# Editing an antibody against a LexA repressor DNA-binding domain-containing protein

The target is a LexA repressor DNA-binding domain-containing protein from the FCB group.

Target sequence: MATTLSEDEKTILRYMIDLEDRGSEWPPARRIVTGTAIGSLRVEALLSTLALRGFVAAHPNLDEDPRYSVTSSGRQTLFKGGS

Starting antibody Fv, numbered sequentially along each chain: VH: QVQLVQSGAEVKKPGSSVKVSCKASGGFSRINLIGWVRQAPGQGLEWVGSVVPLYGITNYARKFQGRVTITADKSSNIAYMELTSLRFEDTAVYYCARQDVSFVKTKSDVQRIITEVWGQGTTVTVSS VL: QSALTQPPSASGSPGQSVTISCTGTYNDIGGGNSVSWYQQHAGKVPKLMIFEVSRRQSGVPDRFSGSKSGNTASLTVSGLQAEDEADYYCSSFNQLDLTYVFGGGTKLTVL

Structure prediction before any mutation:
Amino acid sequence: MATTLSEDEKTILRYMIDLEDRGSEWPPARRIVTGTAIGSLRVEALLSTLALRGFVAAHPNLDEDPRYSVTSSGRQTLFKGGS
Amino acid sequence: QVQLVQSGAEVKKPGSSVKVSCKASGGFSRINLIGWVRQAPGQGLEWVGSVVPLYGITNYARKFQGRVTITADKSSNIAYMELTSLRFEDTAVYYCARQDVSFVKTKSDVQRIITEVWGQGTTVTVSS
Amino acid sequence: QSALTQPPSASGSPGQSVTISCTGTYNDIGGGNSVSWYQQHAGKVPKLMIFEVSRRQSGVPDRFSGSKSGNTASLTVSGLQAEDEADYYCSSFNQLDLTYVFGGGTKLTVL
Repeated sequence: MATTLSEDEKTILRYMIDLEDRGSEWPPARRIVTGTAIGSLRVEALLSTLALRGFVAAHPNLDEDPRYSVTSSGRQTLFKGGS
Repeated sequence: QVQLVQSGAEVKKPGSSVKVSCKASGGFSRINLIGWVRQAPGQGLEWVGSVVPLYGITNYARKFQGRVTITADKSSNIAYMELTSLRFEDTAVYYCARQDVSFVKTKSDVQRIITEVWGQGTTVTVSS
Repeated sequence: QSALTQPPSASGSPGQSVTISCTGTYNDIGGGNSVSWYQQHAGKVPKLMIFEVSRRQSGVPDRFSGSKSGNTASLTVSGLQAEDEADYYCSSFNQLDLTYVFGGGTKLTVL
């Protein structure tokens, strides 16, 4: 379980964790784009690969884009590699 | 009920290239992976590479780096694997496999669900 | 990429249990890589049976189970039936780079 997260991946995970720890609703990709100032296409691609890697979960929304949360594995990989 | 249908058998000469297609019956999703796996006659399974179709993100086995290109066309729902500089040992059945990842909330957990479907295989024979 | 080591064959009588091993490195098995097991009947395409070490794919009987200890993953087939005769492959998924590696395969014979 290496910690070779890119700086953008770390920024995304930290932002999502901060929201969750404050009790906020799980964000859609557009909220993460705004909150991290990372480009829309890159955020969507990274969320997809983070989900495939098991570090985020994607929650379907009937009429909207999915909402994303950080898995326990995702939290672990971020803190193990240093914040 | 996603199905993967691959292109037909190919006979190729050494040094040439082959491009195998894999058509999915449904559209590509945000969280899916199309992988390519080959099996030489009488041999085991060997991973070649994969693509995240909506974003074009590819990963290749080190053995094939430099000779393989995997792509996906979102509008046609077709993934492709092209292998160049063919050798006799590239003779194999080439499979595409689609993995879809989804998540379901149970009582206190988020559980990862994986659905995986394989194409019928494409026989590539490299012969002089 | 390192190969995963499986015994080339295994056998058992109907009703018995058979365990197939899959040994790799720490980076392949022992760490946190997702280990899967595939079944392939002669002339057929492979079928995913177990993923994430121990989770059964939908429709797979619960007599198929997976586990790991150290750098070795195991597939156990209990209550062995004639239709279980097939080739079995382990695979490891590296979460770092989204890459896979397969074991060499085990031919399971039901006596």

All structures and binding effects here are model predictions, and experiments might show something different.

1. Heavy-chain Val52 and Ile57, both in CDR-H2, rest against the target's Leu52 and Thr49, respectively. Does p.Val52Thr/p.Ile57Gln favour binding or disfavour it? The prediction strongly disfavours it, and the starting antibody remains the working design. The variant has no reliable placement on the target, so its contacts cannot be read. Both edits put polar groups where hydrocarbon met a target helix, which may be costly, though their effects cannot be separated.

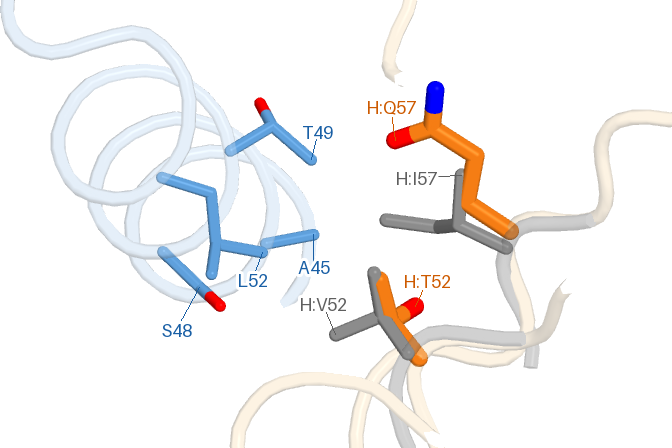
Heavy-chain p.Val52Thr/p.Ile57Gln laid onto the earlier design's pose near target Ala45, Ser48, Thr49 and Leu52, with old side chains in gray, new ones in orange and target residues in blue. Throughout, dashed lines are the polar contacts of just the one model drawn; some don't hold up in repeat predictions, and the text doesn't count them.

2. Heavy-chain Ile31 in CDR-H1 lies against target Ala51 and Leu52, while light-chain Gly30 in CDR-L1 makes no lasting contact. What is the outcome of heavy-chain p.Ile31Leu with light-chain p.Gly30Glu? Predicted binding improves, and both edits enter the working design. Leu31 only grazes target Ala51, Leu52 and Ala58, and Glu30 has no steady partner. Elsewhere, heavy-chain Val101 takes over from Leu33 against target Leu52, heavy-chain Tyr55 loses target Leu41, and light-chain Phe93 and Leu96 reach target Arg53 and Thr3. The gain may come from this resettling, but neither edit can be credited alone.

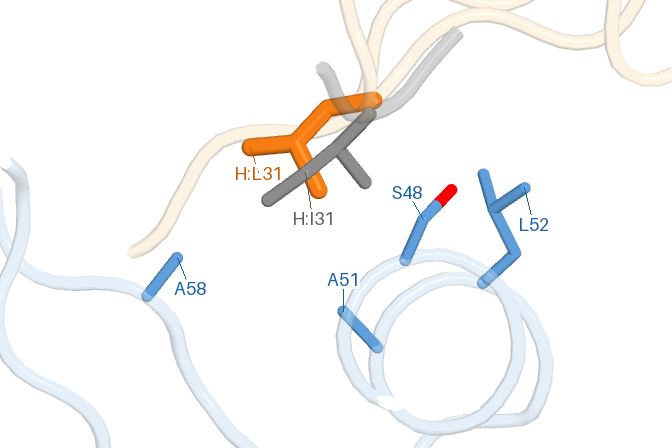
Heavy-chain p.Ile31Leu with target Ser48, Ala51, Leu52 and Ala58.

3. Heavy-chain Ile57 now just brushes target Ala45 and Thr49, and Val101 in CDR-H3 sits against target Leu52. Is p.Ile57His/p.Val101Gln favourable or unfavourable for binding? It is predicted to be highly unfavourable and is dropped. No dependable bound arrangement emerges. A leucine side chain offers glutamine's amide no hydrogen-bond partner, so Gln101 is a plausible culprit, but histidine also makes position 57 more polar and could share the blame.

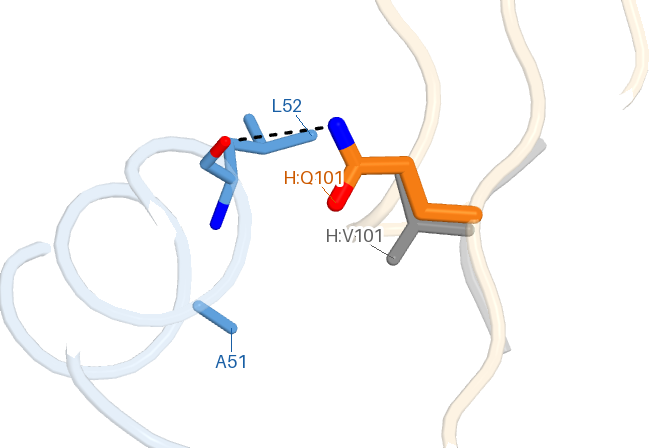
Heavy-chain p.Val101Gln with target Ala51 and Leu52.

4. Heavy-chain Leu31 lightly touches target Ala51, Leu52 and Ala58, while Tyr55 in CDR-H2 lies along target Glu44, Ala45 and Ser48. Does p.Leu31Tyr/p.Tyr55Ile raise, lower or preserve binding? It lowers predicted binding, so the working design stands. Tyr31 settles against Ala51 and Ala58, but Ile55 reaches only Ala45 and Ser48. Heavy-chain Arg30 trades its backbone hydrogen bond to target Ser48 for simple packing, and light-chain Phe93 leaves target Arg53. Losing the ring at 55, or adding bulk at 31, may disturb how these loops sit on the helix.

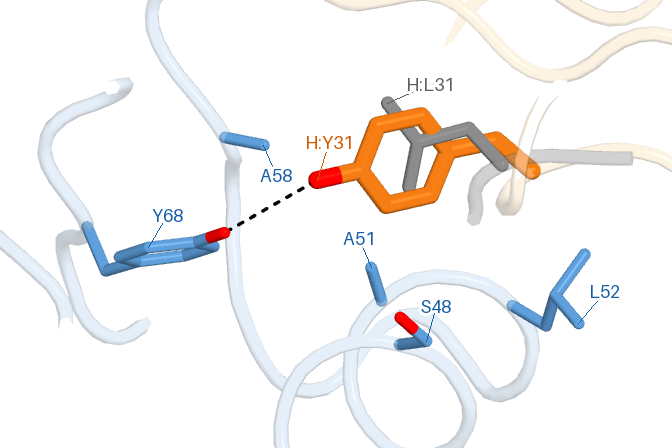
Heavy-chain p.Leu31Tyr with target Ser48, Ala51, Leu52, Ala58 and Tyr68.

5. Heavy-chain Val52 nestles against the target's Leu52. Does p.Val52Tyr strengthen the antibody's hold? No, predicted binding gets much weaker, and valine stays. This single edit is enough to leave the complex without a trustworthy pose. Tyrosine is probably too large for the space. Threonine, which is valine-sized but polar, also featured in a much weaker variant, so the site may need a side chain that is both small and nonpolar.

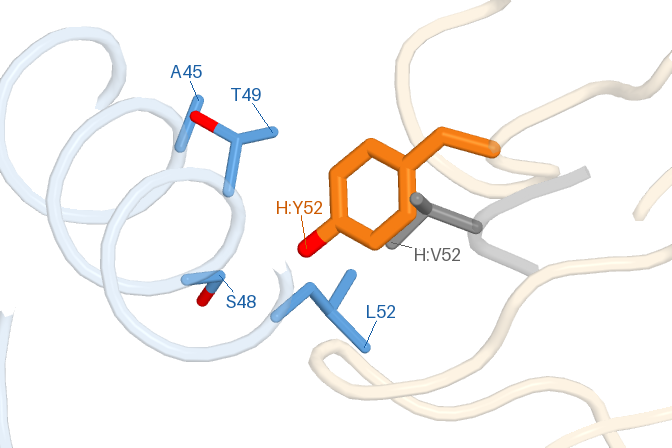
Heavy-chain p.Val52Tyr with target Ala45, Ser48, Thr49 and Leu52.

6. Heavy-chain Tyr55 covers target Glu44, Ala45 and Ser48, and Phe103 in CDR-H3 spans target Ala51 and the strand residues Val56, Ala57 and Ala58. Does p.Tyr55Phe/p.Phe103Leu favour binding or disfavour it? It heavily disfavours binding in the prediction and is not kept. The antibody finds no convincing position on the target. Leucine may be unable to cover the shallow patch of small side chains that suits a flat ring, although this variant alone cannot exclude a cost from removing Tyr55's hydroxyl.

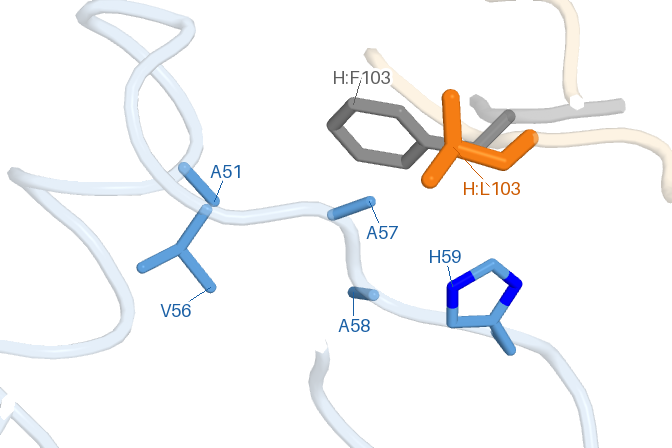
Heavy-chain p.Phe103Leu with target Ala51, Val56, Ala57, Ala58 and His59.

7. Heavy-chain Arg30 in CDR-H1 forms a salt bridge with target Glu44 and hydrogen-bonds through its own backbone to target Ser48. How does binding fare with p.Arg30Lys? Predicted binding is essentially unchanged, and the working design keeps arginine. Lys30 reproduces both interactions. That makes chemical sense, since lysine is also long and positively charged, and a backbone hydrogen bond needs no particular side chain.

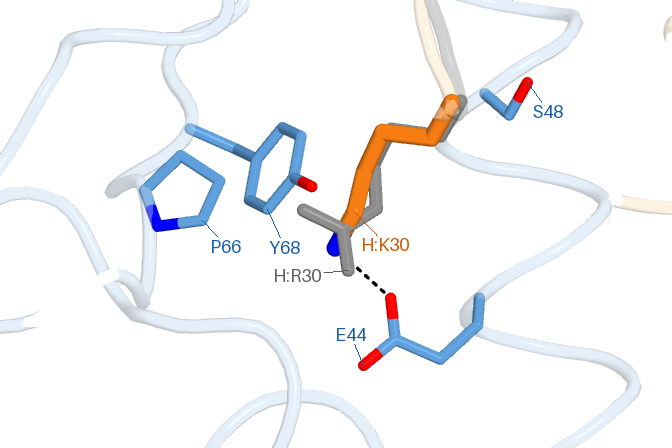
Heavy-chain p.Arg30Lys with target Glu44, Ser48, Pro66 and Tyr68.

8. Light-chain Leu98 in CDR-L3 presses against target Thr49, Leu52 and Arg53. Is p.Leu98Met favourable or unfavourable? It is predicted to be highly favourable, and Met98 joins the working design. Methionine touches the same residues, and the only addition is heavy-chain Arg30 meeting target Pro66, so the contacts do not explain the size of the gain. Perhaps the flexible, unbranched side chain fits this stretch of helix more closely than leucine's forked tip.

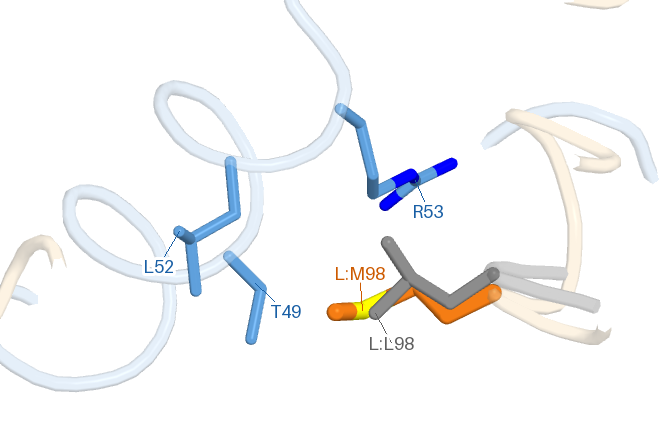
Light-chain p.Leu98Met with target Thr49, Leu52 and Arg53.

9. Heavy-chain Arg30 now leans on target Pro66 while keeping its backbone bond to target Ser48, and heavy-chain Val101 still meets target Leu52. Does p.Arg30Leu/p.Val101Gly raise, lower or preserve binding? The computed effect is to lower it, and both edits are discarded. Leu30 keeps the backbone bond and rests on Ser48 but loses Pro66, while Gly101 has no stable contact. Glycine removes nonpolar cover from Leu52 and may loosen CDR-H3. The lost reach and charge at position 30 could also contribute.

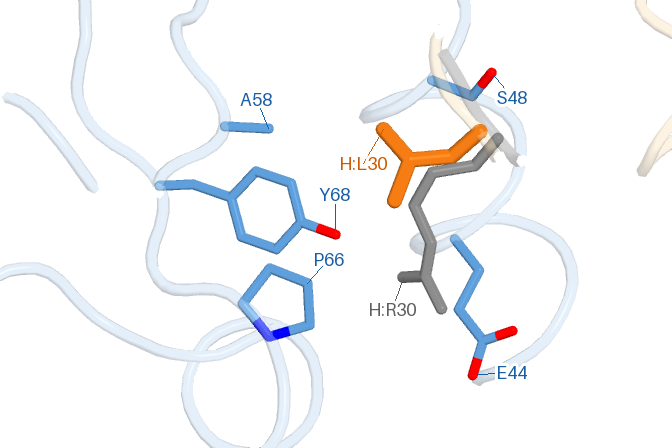
Heavy-chain p.Arg30Leu with target Glu44, Ser48, Ala58, Pro66 and Tyr68.

10. Heavy-chain Asp109 in CDR-H3 has no consistent contact with the target. Does p.Asp109Glu strengthen the hold? No, predicted binding stays roughly where it was, and aspartate is retained. Glu109 finds no steady partner either. The edit keeps the negative charge and adds one methylene group, which apparently brings nothing useful within reach.

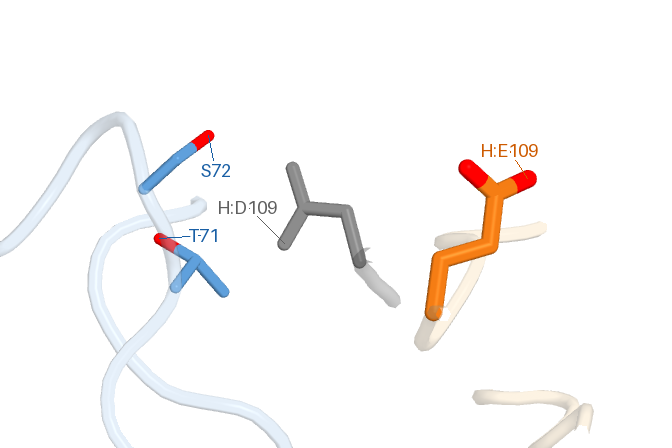
Heavy-chain p.Asp109Glu with target Thr71 and Ser72.

11. Heavy-chain Val110 in CDR-H3 touches target His59, and light-chain Leu96 in CDR-L3 now touches target Thr4. Does heavy-chain p.Val110Phe with light-chain p.Leu96Phe favour binding or disfavour it? The prediction favours it, and both edits are carried forward. Phe110 keeps His59 and adds target Trp26 and Ala57, while Phe96 lies against target Phe55 instead of Thr4. Heavy-chain Asp109 now meets target Ser72, and heavy-chain Lys105 gives up Trp26. Each new ring finds an aromatic neighbour, a likely source of the gain, though their shares are unknown.

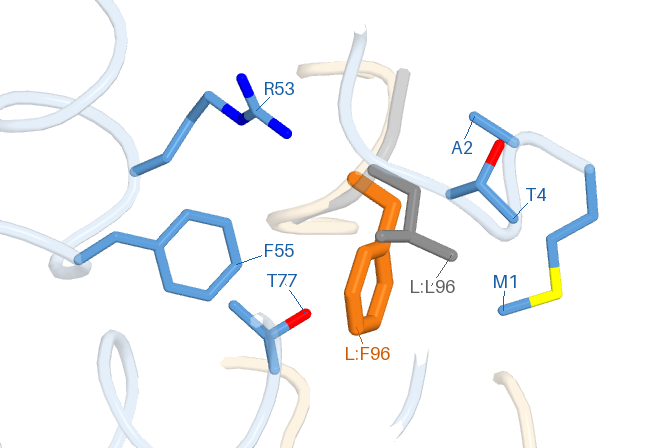
Light-chain p.Leu96Phe with target Met1, Ala2, Thr4, Arg53, Phe55 and Thr77.

12. Heavy-chain Tyr55 still rests on target Glu44, Ala45 and Ser48, while light-chain Ile29 in CDR-L1 has no regular target contact. What comes of heavy-chain p.Tyr55Phe with light-chain p.Ile29Val? Modelled binding is about the same, and neither edit is adopted. Phe55 keeps tyrosine's partners and adds target Leu41, while Val29 stays out of contact. The ring seems to do the work at position 55, with little need for the hydroxyl.

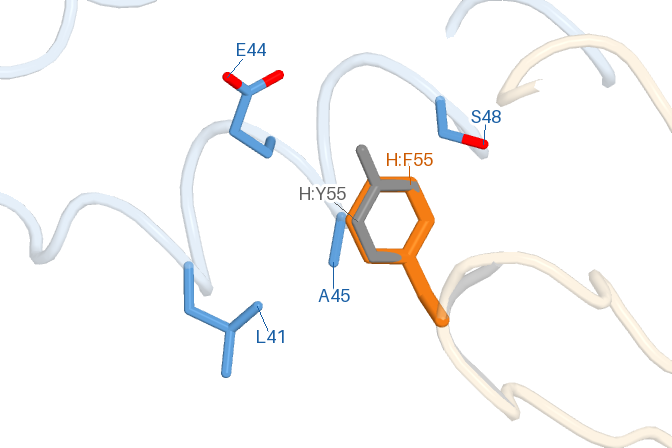
Heavy-chain p.Tyr55Phe with target Leu41, Glu44, Ala45 and Ser48.

13. Heavy-chain Ile34 in CDR-H1 does not steadily engage the target, whereas Tyr55 sits on the helix at target Glu44, Ala45 and Ser48. Is p.Ile34Val/p.Tyr55Phe favourable or unfavourable? Neither; it looks neutral in the prediction, and the working design is unchanged. Phe55 again extends to target Leu41 with no evident benefit. Val34 has no lasting contact, and trimming one carbon there appears to be tolerated.

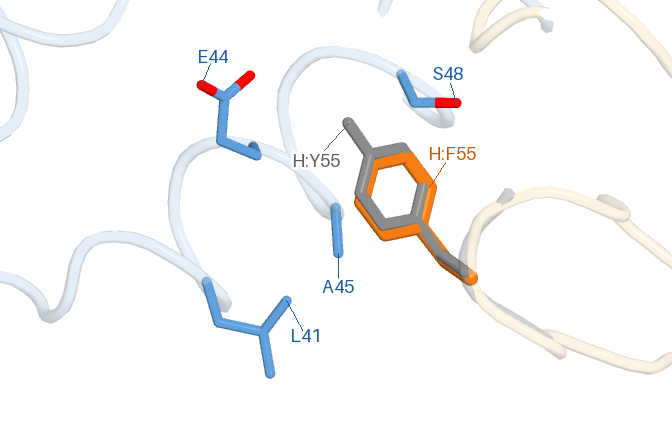
Heavy-chain p.Tyr55Phe beside target Leu41, Glu44, Ala45 and Ser48.

14. Light-chain Asn94 in CDR-L3 lacks a steady target partner, and heavy-chain Tyr55 has its usual contacts with target Glu44, Ala45 and Ser48. Does heavy-chain p.Tyr55Phe with light-chain p.Asn94Asp raise, lower or preserve binding? It preserves predicted binding and is not taken up. The heavy-chain phenylalanine adds target Leu41 as before, and the backbone of light-chain Phe96 gains a hydrogen bond to target Arg53. Asp94 forms no stable contact, which may be why its charge brings no gain.

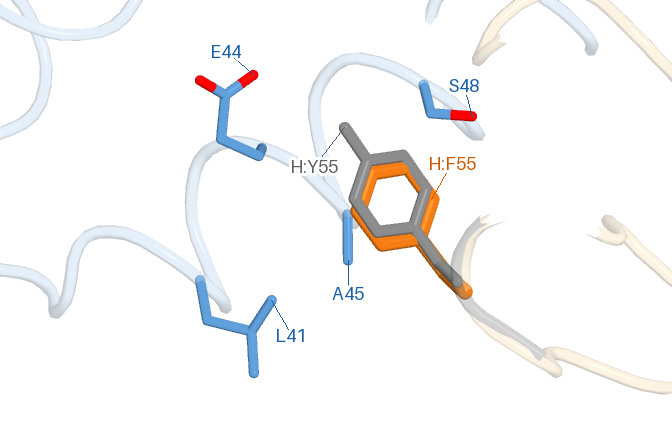
Heavy-chain p.Tyr55Phe near target Leu41, Glu44, Ala45 and Ser48.

15. Light-chain Arg55 in CDR-L2 makes no persistent contact, while heavy-chain Tyr55 lies over target Glu44, Ala45 and Ser48. Does heavy-chain p.Tyr55Phe with light-chain p.Arg55Asn strengthen the hold? No, computed binding stays about level, and the working design stands. Light-chain Asn55 remains unengaged, and the heavy-chain ring once more takes in target Leu41. This repeated tolerance of p.Tyr55Phe suggests that heavy-chain p.Phe103Leu caused the loss in variant 6, although the surrounding design has changed since then.

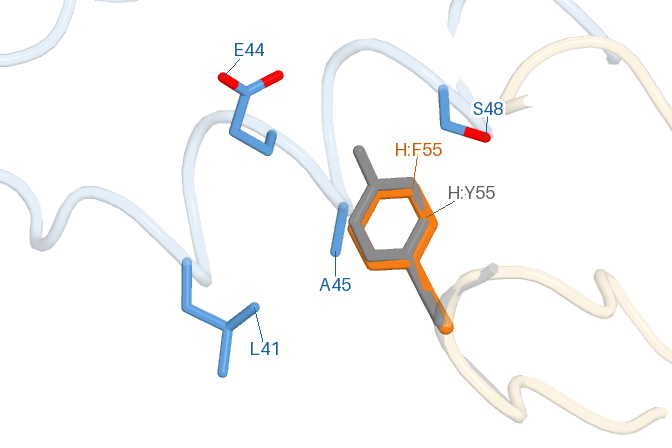
Heavy-chain p.Tyr55Phe alongside target Leu41, Glu44, Ala45 and Ser48.

The best design overall is variant 11, which carries heavy-chain p.Ile31Leu/p.Val110Phe and light-chain p.Gly30Glu/p.Leu96Phe/p.Leu98Met. It is predicted to bind far better than the starting antibody, with a confidently modelled interface.

Final sequence: VH: QVQLVQSGAEVKKPGSSVKVSCKASGGFSRLNLIGWVRQAPGQGLEWVGSVVPLYGITNYARKFQGRVTITADKSSNIAYMELTSLRFEDTAVYYCARQDVSFVKTKSDFQRIITEVWGQGTTVTVSS VL: QSALTQPPSASGSPGQSVTISCTGTYNDIEGGNSVSWYQQHAGKVPKLMIFEVSRRQSGVPDRFSGSKSGNTASLTVSGLQAEDEADYYCSSFNQFDMTYVFGGGTKLTVL

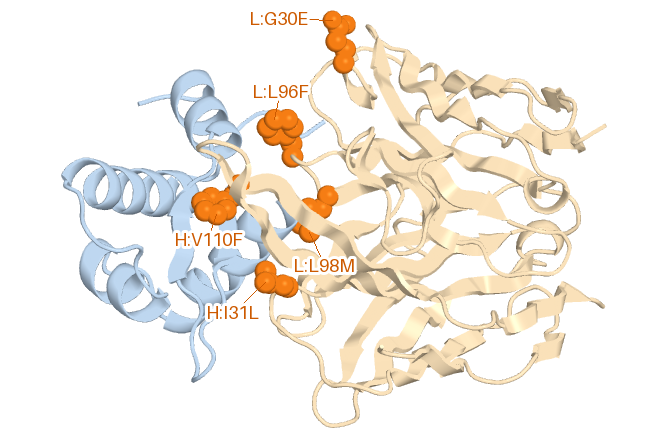
The whole final complex, with the target in pale blue, the antibody in pale orange and side chains that differ from the start as orange spheres.

What does this target want from a binder? The predictions favour nonpolar cover for the helix around its Leu52: compact valines at heavy-chain 52 and 101, isoleucine at heavy-chain 57, and methionine at light-chain 98, the only edit to improve predicted binding by itself. They also favour aromatic rings around that centre. These are tyrosine or phenylalanine at heavy-chain 55, heavy-chain Phe103 over the target's Val56 to Ala58 strand, heavy-chain Phe110 beside target Trp26 and His59, and light-chain Phe96 against target Phe55.

Polar contacts complete the modelled interface. Heavy-chain 30 suits arginine or lysine near target Glu44. Heavy-chain Arg112 hydrogen-bonds to the backbone of target Leu52, light-chain Gln95 to target Arg53, and heavy-chain Asp109 to target Ser72, although Arg112 and Gln95 were never varied.

The clearest thing to avoid is a bulky ring at heavy-chain 52. On the less certain evidence of paired edits, the predictions also disfavour polar side chains at heavy-chain 52, 57 and 101, glycine at 101, and replacing the rings at 55 or 103 with aliphatic side chains.